# Mutating a minibinder against a DUF4286 family protein

The target was a DUF4286 family protein from Planctomycetota, possibly a single domain of it.

Target sequence: MPRVSYTVTATLPDQPTRLDFVRWLKQGHTDAVICGGAASVEIVVIEEPASPPMVQVRYVFPDRTAYDRYVQHFAPALRAEGLRMFGPEKGVSMSRHLGTIQ

Starting binder: SSEEEAADEAAERLSPNFVETAKKVLRRMRKETRESRRRMLRGFRYMFRLMYEKMRENGGVSPEALKKFADPMEDIFKEMEEVAEEGDEEEQ

Computed backbone of the complex, before any changes:
Amino acid sequence: MPRVSYTVTATLPDQPTRLDFVRWLKQGHTDAVICGGAASVEIVVIEEPASPPMVQVRYVFPDRTAYDRYVQHFAPALRAEGLRMFGPEKGVSMSRHLGTIQ
Amino acid sequence: SSEEEAADEAAERLSPNFVETAKKVLRRMRKETRESRRRMLRGFRYMFRLMYEKMRENGGVSPEALKKFADPMEDIFKEMEEVAEEGDEEEQ
Repeated sequence: MPRVSYTVTATLPDQPTRLDFVRWLKQGHTDAVICGGAASVEIVVIEEPASPPMVQVRYVFPDRTAYDRYVQHFAPALRAEGLRMFGPEKGVSMSRHLGTIQ
Repeated sequence: SSEEEAADEAAERLSPNFVETAKKVLRRMRKETRESRRRMLRGFRYMFRLMYEKMRENGGVSPEALKKFADPMEDIFKEMEEVAEEGDEEEQ
């Protein structure tokens, strides 16, 4: 089965919020996704375009089964935490893309 | 109350699934580099804390049910800590 790419793109209202988001990602959240089955993660601060402030969190899962298990057992709590910490009331929006690595 | 009983029953049903998930994580850790094992342990501690806090604050779960959720994890955490701390110094 091919590897799966799971990417979260966050748009933040300003640079301080973006810095807080990156710090929060590094302090356990992405470790929990790795624990949940992701093989790797890249936290990418988008420099071009410079506005709005954006971060991409790029995960690779070894196959779709690993991703589905992550979604079943880990994702609900982690997504709820993300919404509490960096939700629309903080001016943050998120989009998600799931793809098959060729 | 019937709401508390429902919350405790839901927590009791979740505990075996989380224990099985932990055992799968432990098996994966044994196959990883030391750096990866430490990252996975940090991630699992983070996940456990989120689950525990959710049950305590939002679920109305009794202290007894919370203890039943947490107790099986003590030995698993000890084993994960041992696996994460095992040296890979022979590979250097």

Every structure and every effect on binding described here was predicted by computer, not measured.

## Round 1: T21A and M47L

Thr21, on binder helix 1, lay against target Phe74, and Met47, on helix 2, against Phe74 and Leu78. With both mutated, the design came out far behind in the prediction. Ala21 and Leu47 kept those partners, and Leu47 added target Ala32, but binder Arg28 and Arg39 lost contacts. The smaller side chains may have seated the helices differently.

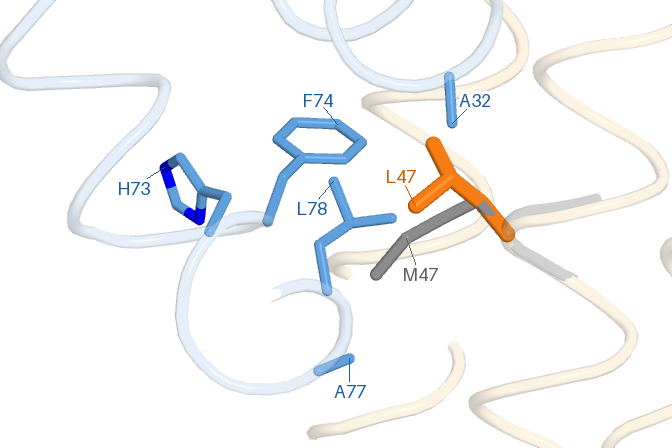
M47L near target Ala32, Phe74 and Leu78, with the old side chain gray, the new one orange and target residues blue. In every panel, a dashed line is a polar contact in that particular model; the text counts only contacts that most of the models share.

## Round 2: T21M and R39Q

Besides Thr21 on Phe74, this round changed Arg39, on helix 2, which touched target Ile34 and formed a salt bridge with Asp31. The predicted chance of binding hardly moved. Met21 reached target His73 as well as Phe74, and Gln39 hydrogen-bonded to Asp31, suggesting that a neutral polar group could serve there.

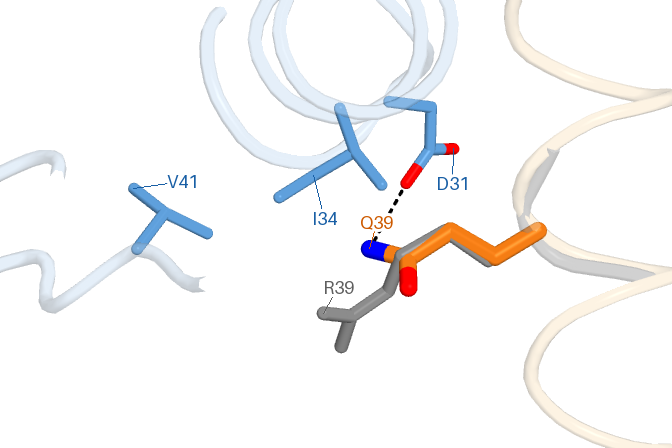
R39Q beside target Asp31 and Ile34.

## Round 3: T21A and M51Q

Thr21 rested on target Phe74, while Met51, on helix 2, had no lasting target contact. The variant came out level. Neither new residue engaged the target steadily, so the contact at 21 seemed dispensable. That cast suspicion on M47L, or the combination, in round 1.

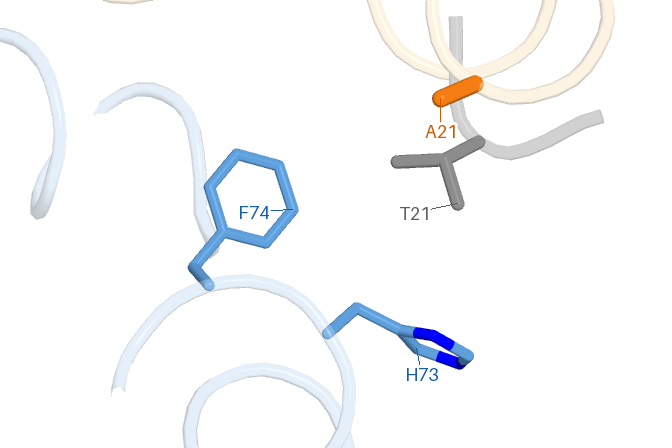
T21A near target His73 and Phe74.

## Round 4: K54R

Lys54, on helix 2, made no persistent contact with the target. By the model, arginine left the design about as likely to bind. It found no partner either, although binder Tyr46 picked up target Gln27.

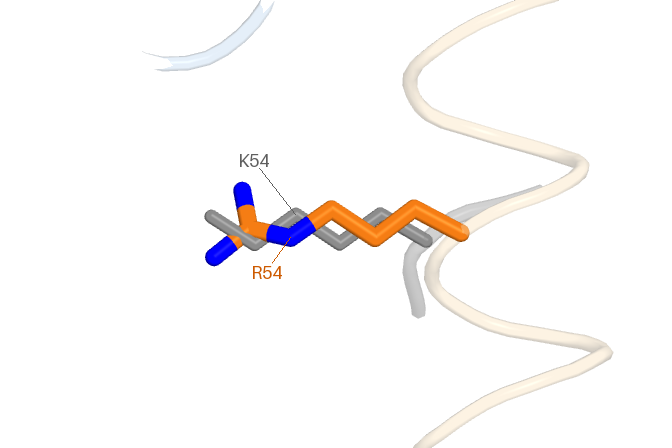
K54R, with no target residue close enough to draw.

## Round 5: R39F and Y46N

Arg39 paired with target Asp31. Tyr46, on helix 2, hydrogen-bonded to target Trp24 and Glu81 and nestled among Gly28, His29, Leu78 and Glu81. This variant was much less likely to bind, by the model, and could not be placed reliably. Losing a salt bridge and a large packing surface together probably cost too much.

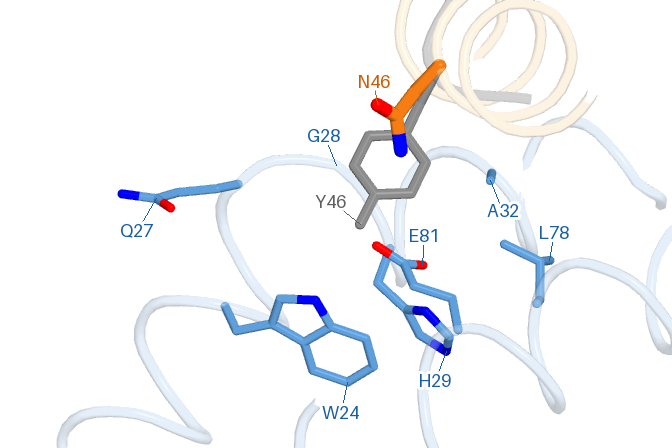
Y46N overlaid on the earlier pose, near target Trp24, Leu78 and Glu81.

## Round 6: F44L, Y46S and L50R

Along helix 2, Phe44 touched target Cys35, Tyr46 lay between Gly28 and Glu81, and Leu50 leaned on Glu81. The triple mutant fell far behind in the prediction. Its position was uncertain, and three changes obscured the cause, though serine would have offered little packing.

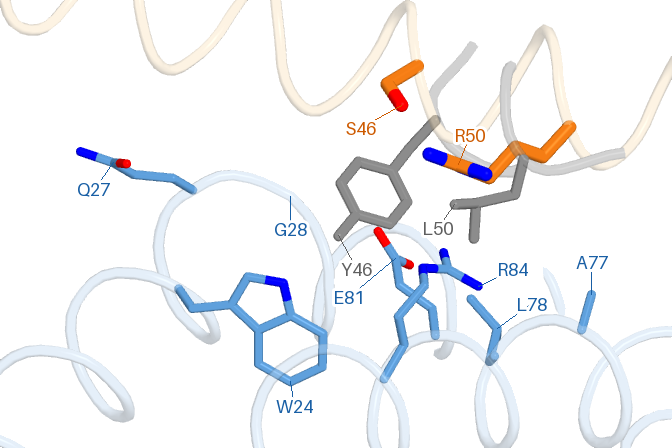
Y46S and L50R near target Trp24, Leu78, Glu81 and Arg84.

## Round 7: V25I and R39E

Val25, on helix 1, sat against target Cys35, and Arg39 bridged to Asp31. The modelled likelihood of binding dropped sharply. No dependable pose emerged; glutamate could have repelled Asp31, or the larger isoleucine could have crowded Cys35.

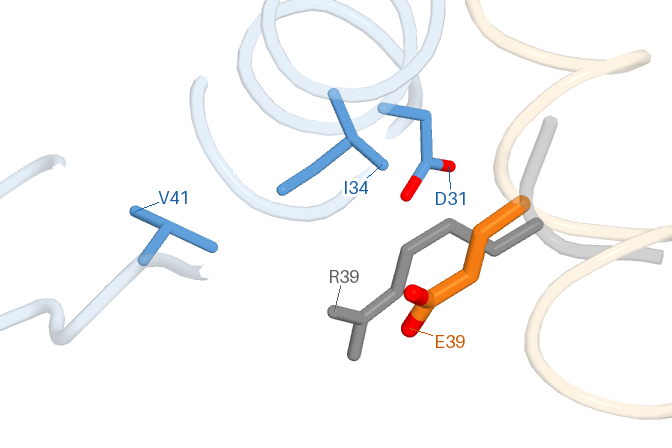
R39E overlaid on the earlier pose, beside target Asp31 and Ile34.

## Round 8: R28M and Y46M

Arg28, on helix 1, hydrogen-bonded to the backbone of target Ile34 and Cys35, and Tyr46 to Trp24 and Glu81. Replacing both put the design far behind in the prediction. The model settled on no clear arrangement, perhaps because both helices lost hydrogen bonds at once.

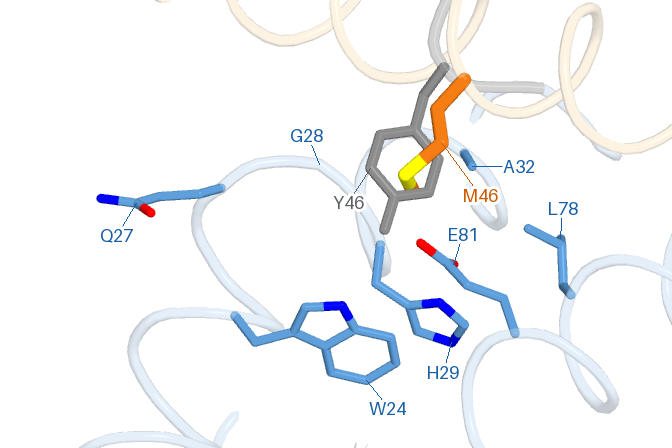
Y46M near target Trp24, Gly28 and Glu81.

## Round 9: R39K and Y46L

Arg39's salt bridge to target Asp31 and Tyr46's pocket by Trp24 and Glu81 were again involved. The result was a predicted draw, so the starting binder remained the best design so far. Lys39 only grazed Asp31 and Leu46 touched just Gly28, but the binder shifted, bringing its Asn17 onto target His73 and its Phe18 onto Phe74. These contacts may have offset the losses.

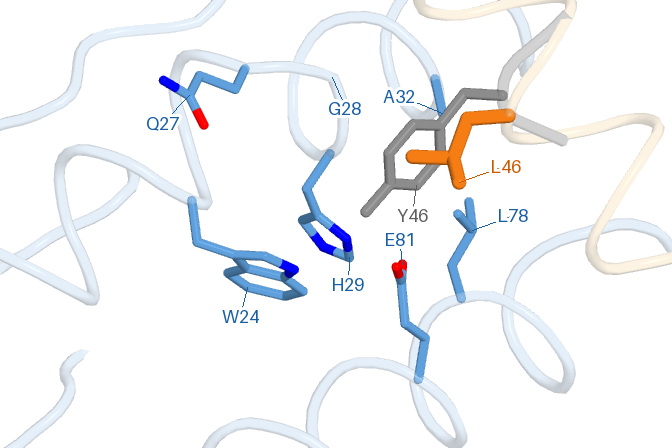
Y46L near target Gly28, His29 and Ala32.

## Round 10: L14Q, Y46L and M47L

Leu14, on helix 1, had no regular target partner; Tyr46 occupied its pocket, and Met47 covered target Phe74 and Leu78. This combination was more likely to bind, by the model, and all three mutations were kept.

The binder shifted again. Leu46 lay on target Gly28 and Ala32, Leu47 on Cys35, Phe74 and Leu78, and Gln14 brushed His73. Binder Asn17 and Phe18 again reached His73 and Phe74, while Arg39 lost its salt bridge. Leu47 may have suited this pose better than the one in round 1, but no mutation could be credited alone.

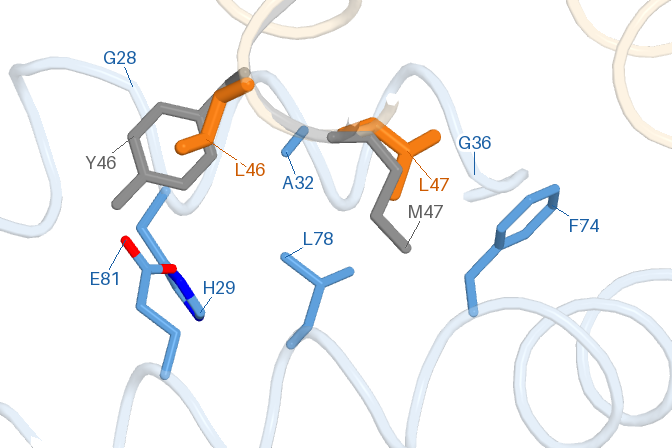
Y46L and M47L among target Gly28, Ala32, Phe74 and Leu78.

## Round 11: M40F and G43E

On helix 2, Met40 skimmed target Cys35, and Gly43 lightly touched Gly28, Asp31, Ala32 and Cys35. Against the new best design, the pair came out far behind in the prediction. No trustworthy complex formed. Glycine probably allowed a close approach that glutamate would block, with a like charge beside Asp31; phenylalanine may have added crowding.

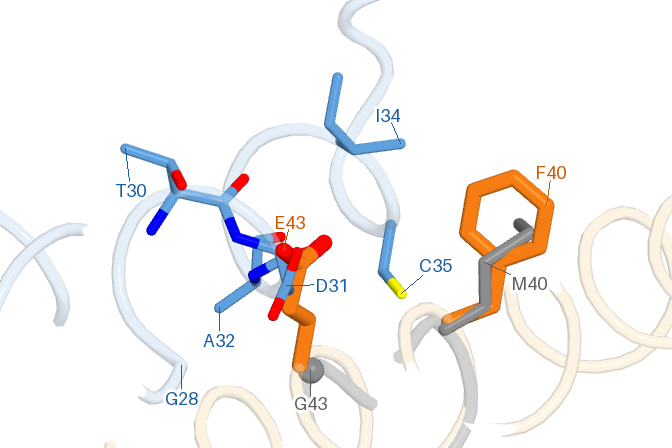
G43E and M40F overlaid on the earlier pose, near target Asp31, Ala32 and Cys35.

## Round 12: F44I and K54R

Phe44 touched target Cys35, and Lys54 now lay across Pro76 and Ala77. The model rated the variant more likely to bind, and both mutations were carried forward. The partners were unchanged, so contacts did not explain the gain. K54R had been neutral in round 4, but in a pose where it touched nothing, so either mutation could have mattered.

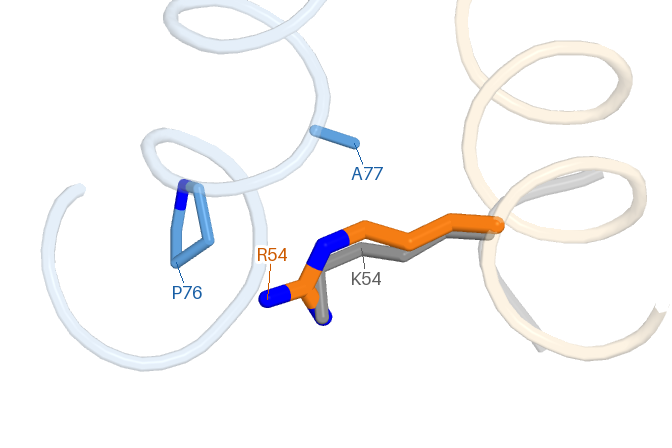
K54R beside target Pro76 and Ala77.

## Round 13: R42D, L47G and M51F

Arg42, on helix 2, formed a salt bridge with target Asp31 and hydrogen-bonded to the Lys26 backbone. Leu47 covered Cys35, Phe74 and Leu78, and Met51 now touched Phe74. Binding became far less likely in the prediction. The binder had no well-defined placement, plausibly because aspartate opposed Asp31 and glycine emptied a hydrophobic contact.

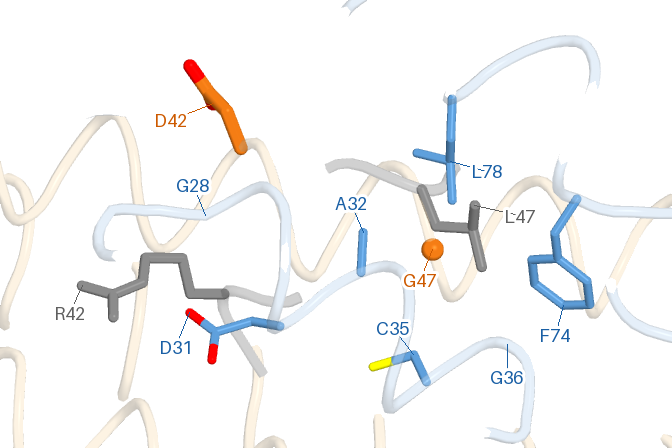
L47G and R42D near target Asp31, Cys35, Phe74 and Leu78.

## Round 14: N17V

Asn17, on helix 1, hydrogen-bonded to target Arg69 and His73 and rested against the latter. Valine came out ahead in the prediction and joined the best design so far. It stayed on His73 and made a backbone hydrogen bond to Arg69, while binder Phe18 left Phe74. Nonpolar packing against the histidine ring apparently outweighed asparagine's side-chain hydrogen bonds.

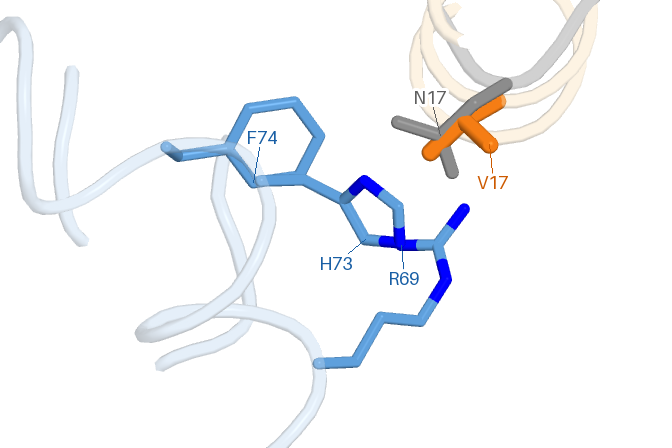
N17V near target Arg69, His73 and Phe74.

## Round 15: V17I and T21A

Val17 lay on target His73, Thr21 on Phe74, and both hydrogen-bonded to Arg69. The prediction showed no real difference. Both hydrogen bonds disappeared, as did binder Glu20's salt bridge to Arg69, but Ile17 spanned His73 and Phe74, and Ala21 stayed on Phe74. Extra packing may have compensated.

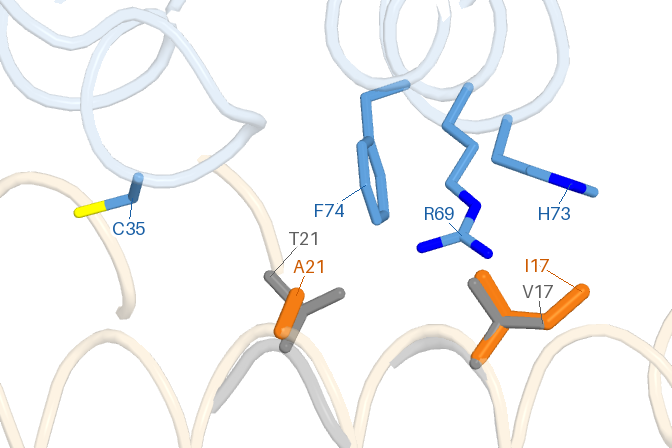
V17I and T21A near target Arg69, His73 and Phe74.

## Round 16: E20D, G43P and L46P

Glu20, on helix 1, paired with target Arg69, while Gly43 and Leu46 faced Gly28 and Ala32. These mutations left the design much less likely to bind, by the model. It had no convincing pose, most likely because two prolines disrupted helix 2.

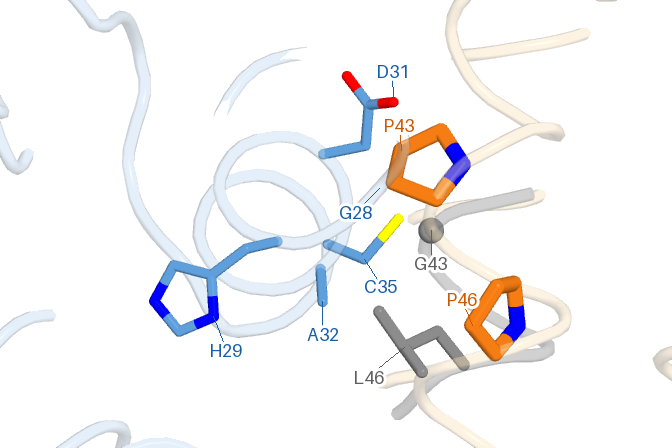
G43P and L46P overlaid on the earlier pose, near target Gly28, Asp31 and Ala32.

## Round 17: E20I and R28K

Glu20 held its salt bridge to target Arg69, and Arg28 by now only brushed Ile34, Ala38 and Ala39. The variant kept pace in the prediction. Neither replacement held a target contact, and binder Val17 and Thr21 also let go of Arg69, suggesting that this polar network contributed little.

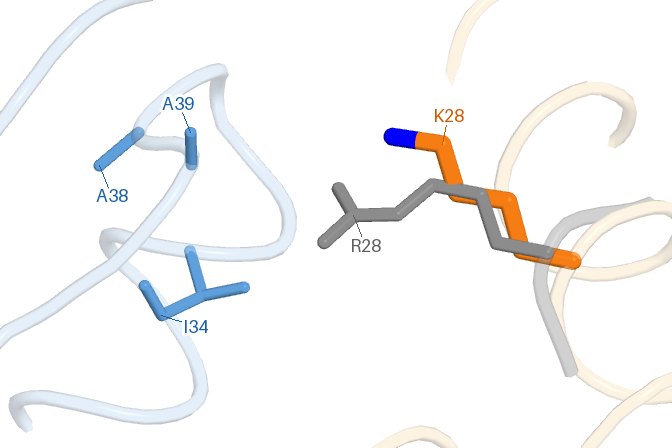
R28K near target Ile34, Ala38 and Ala39.

## Round 18: L50V and R54L

Leu50 rested on target Glu81, and Arg54 on Pro76 and Ala77. By the model, binding was about as likely as before. Val50 touched Ala77, Leu78 and Glu81, and Leu54 kept both partners, so position 54 seemed to supply packing more than charge.

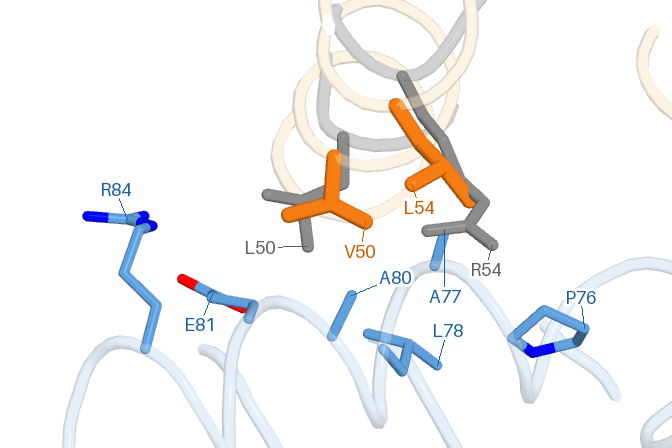
L50V and R54L near target Pro76, Ala77, Leu78 and Glu81.

## The final design and what the target wants

The best design came from round 14. It carried L14Q, N17V, F44I, Y46L, M47L and K54R, and finished far ahead of the start in the prediction, with a confidently modelled interface.

Final binder: SSEEEAADEAAERQSPVFVETAKKVLRRMRKETRESRRRMLRGIRLLFRLMYERMRENGGVSPEALKKFADPMEDIFKEMEEVAEEGDEEEQ

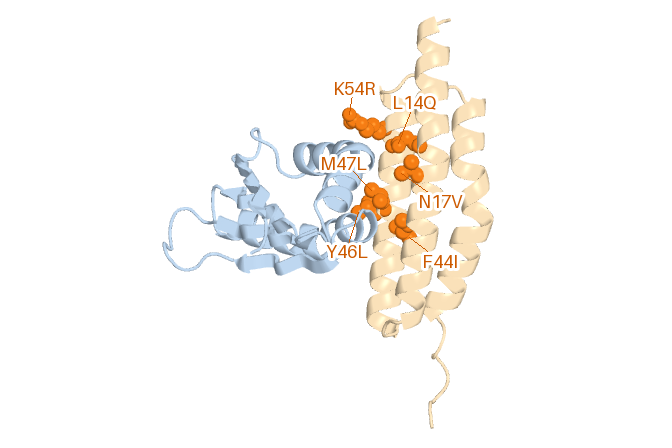
The final complex, with the target pale blue, the binder pale orange and mutated side chains as orange spheres.

The predictions favored aliphatic side chains on a largely nonpolar target surface. On binder helix 2, that meant Ile44 on target Cys35, Leu46 on Gly28 and Ala32, and Leu47 on Phe74 and Leu78, with the two leucines succeeding as a pair alongside Gln14. Met51 added packing on Phe74, and positions 50 and 54 tolerated other aliphatic residues. Binder Arg42 supplied a positive charge opposite target Asp31, and Gly43 appeared to need to stay small.

On helix 1, the model preferred valine to asparagine at 17, against target His73, the only gain traced to a single mutation; isoleucine was also tolerated. Binder Gln14 hydrogen-bonded to His73 and Val25 touched Cys35, while the polar links to target Arg69 looked optional.

The predictions disfavored variants with acidic residues near target Asp31, prolines in helix 2, added bulk at binder positions 40 and 43, small polar residues at 46 or glycine at 47. Each came with other mutations, so the individual blame remained an inference.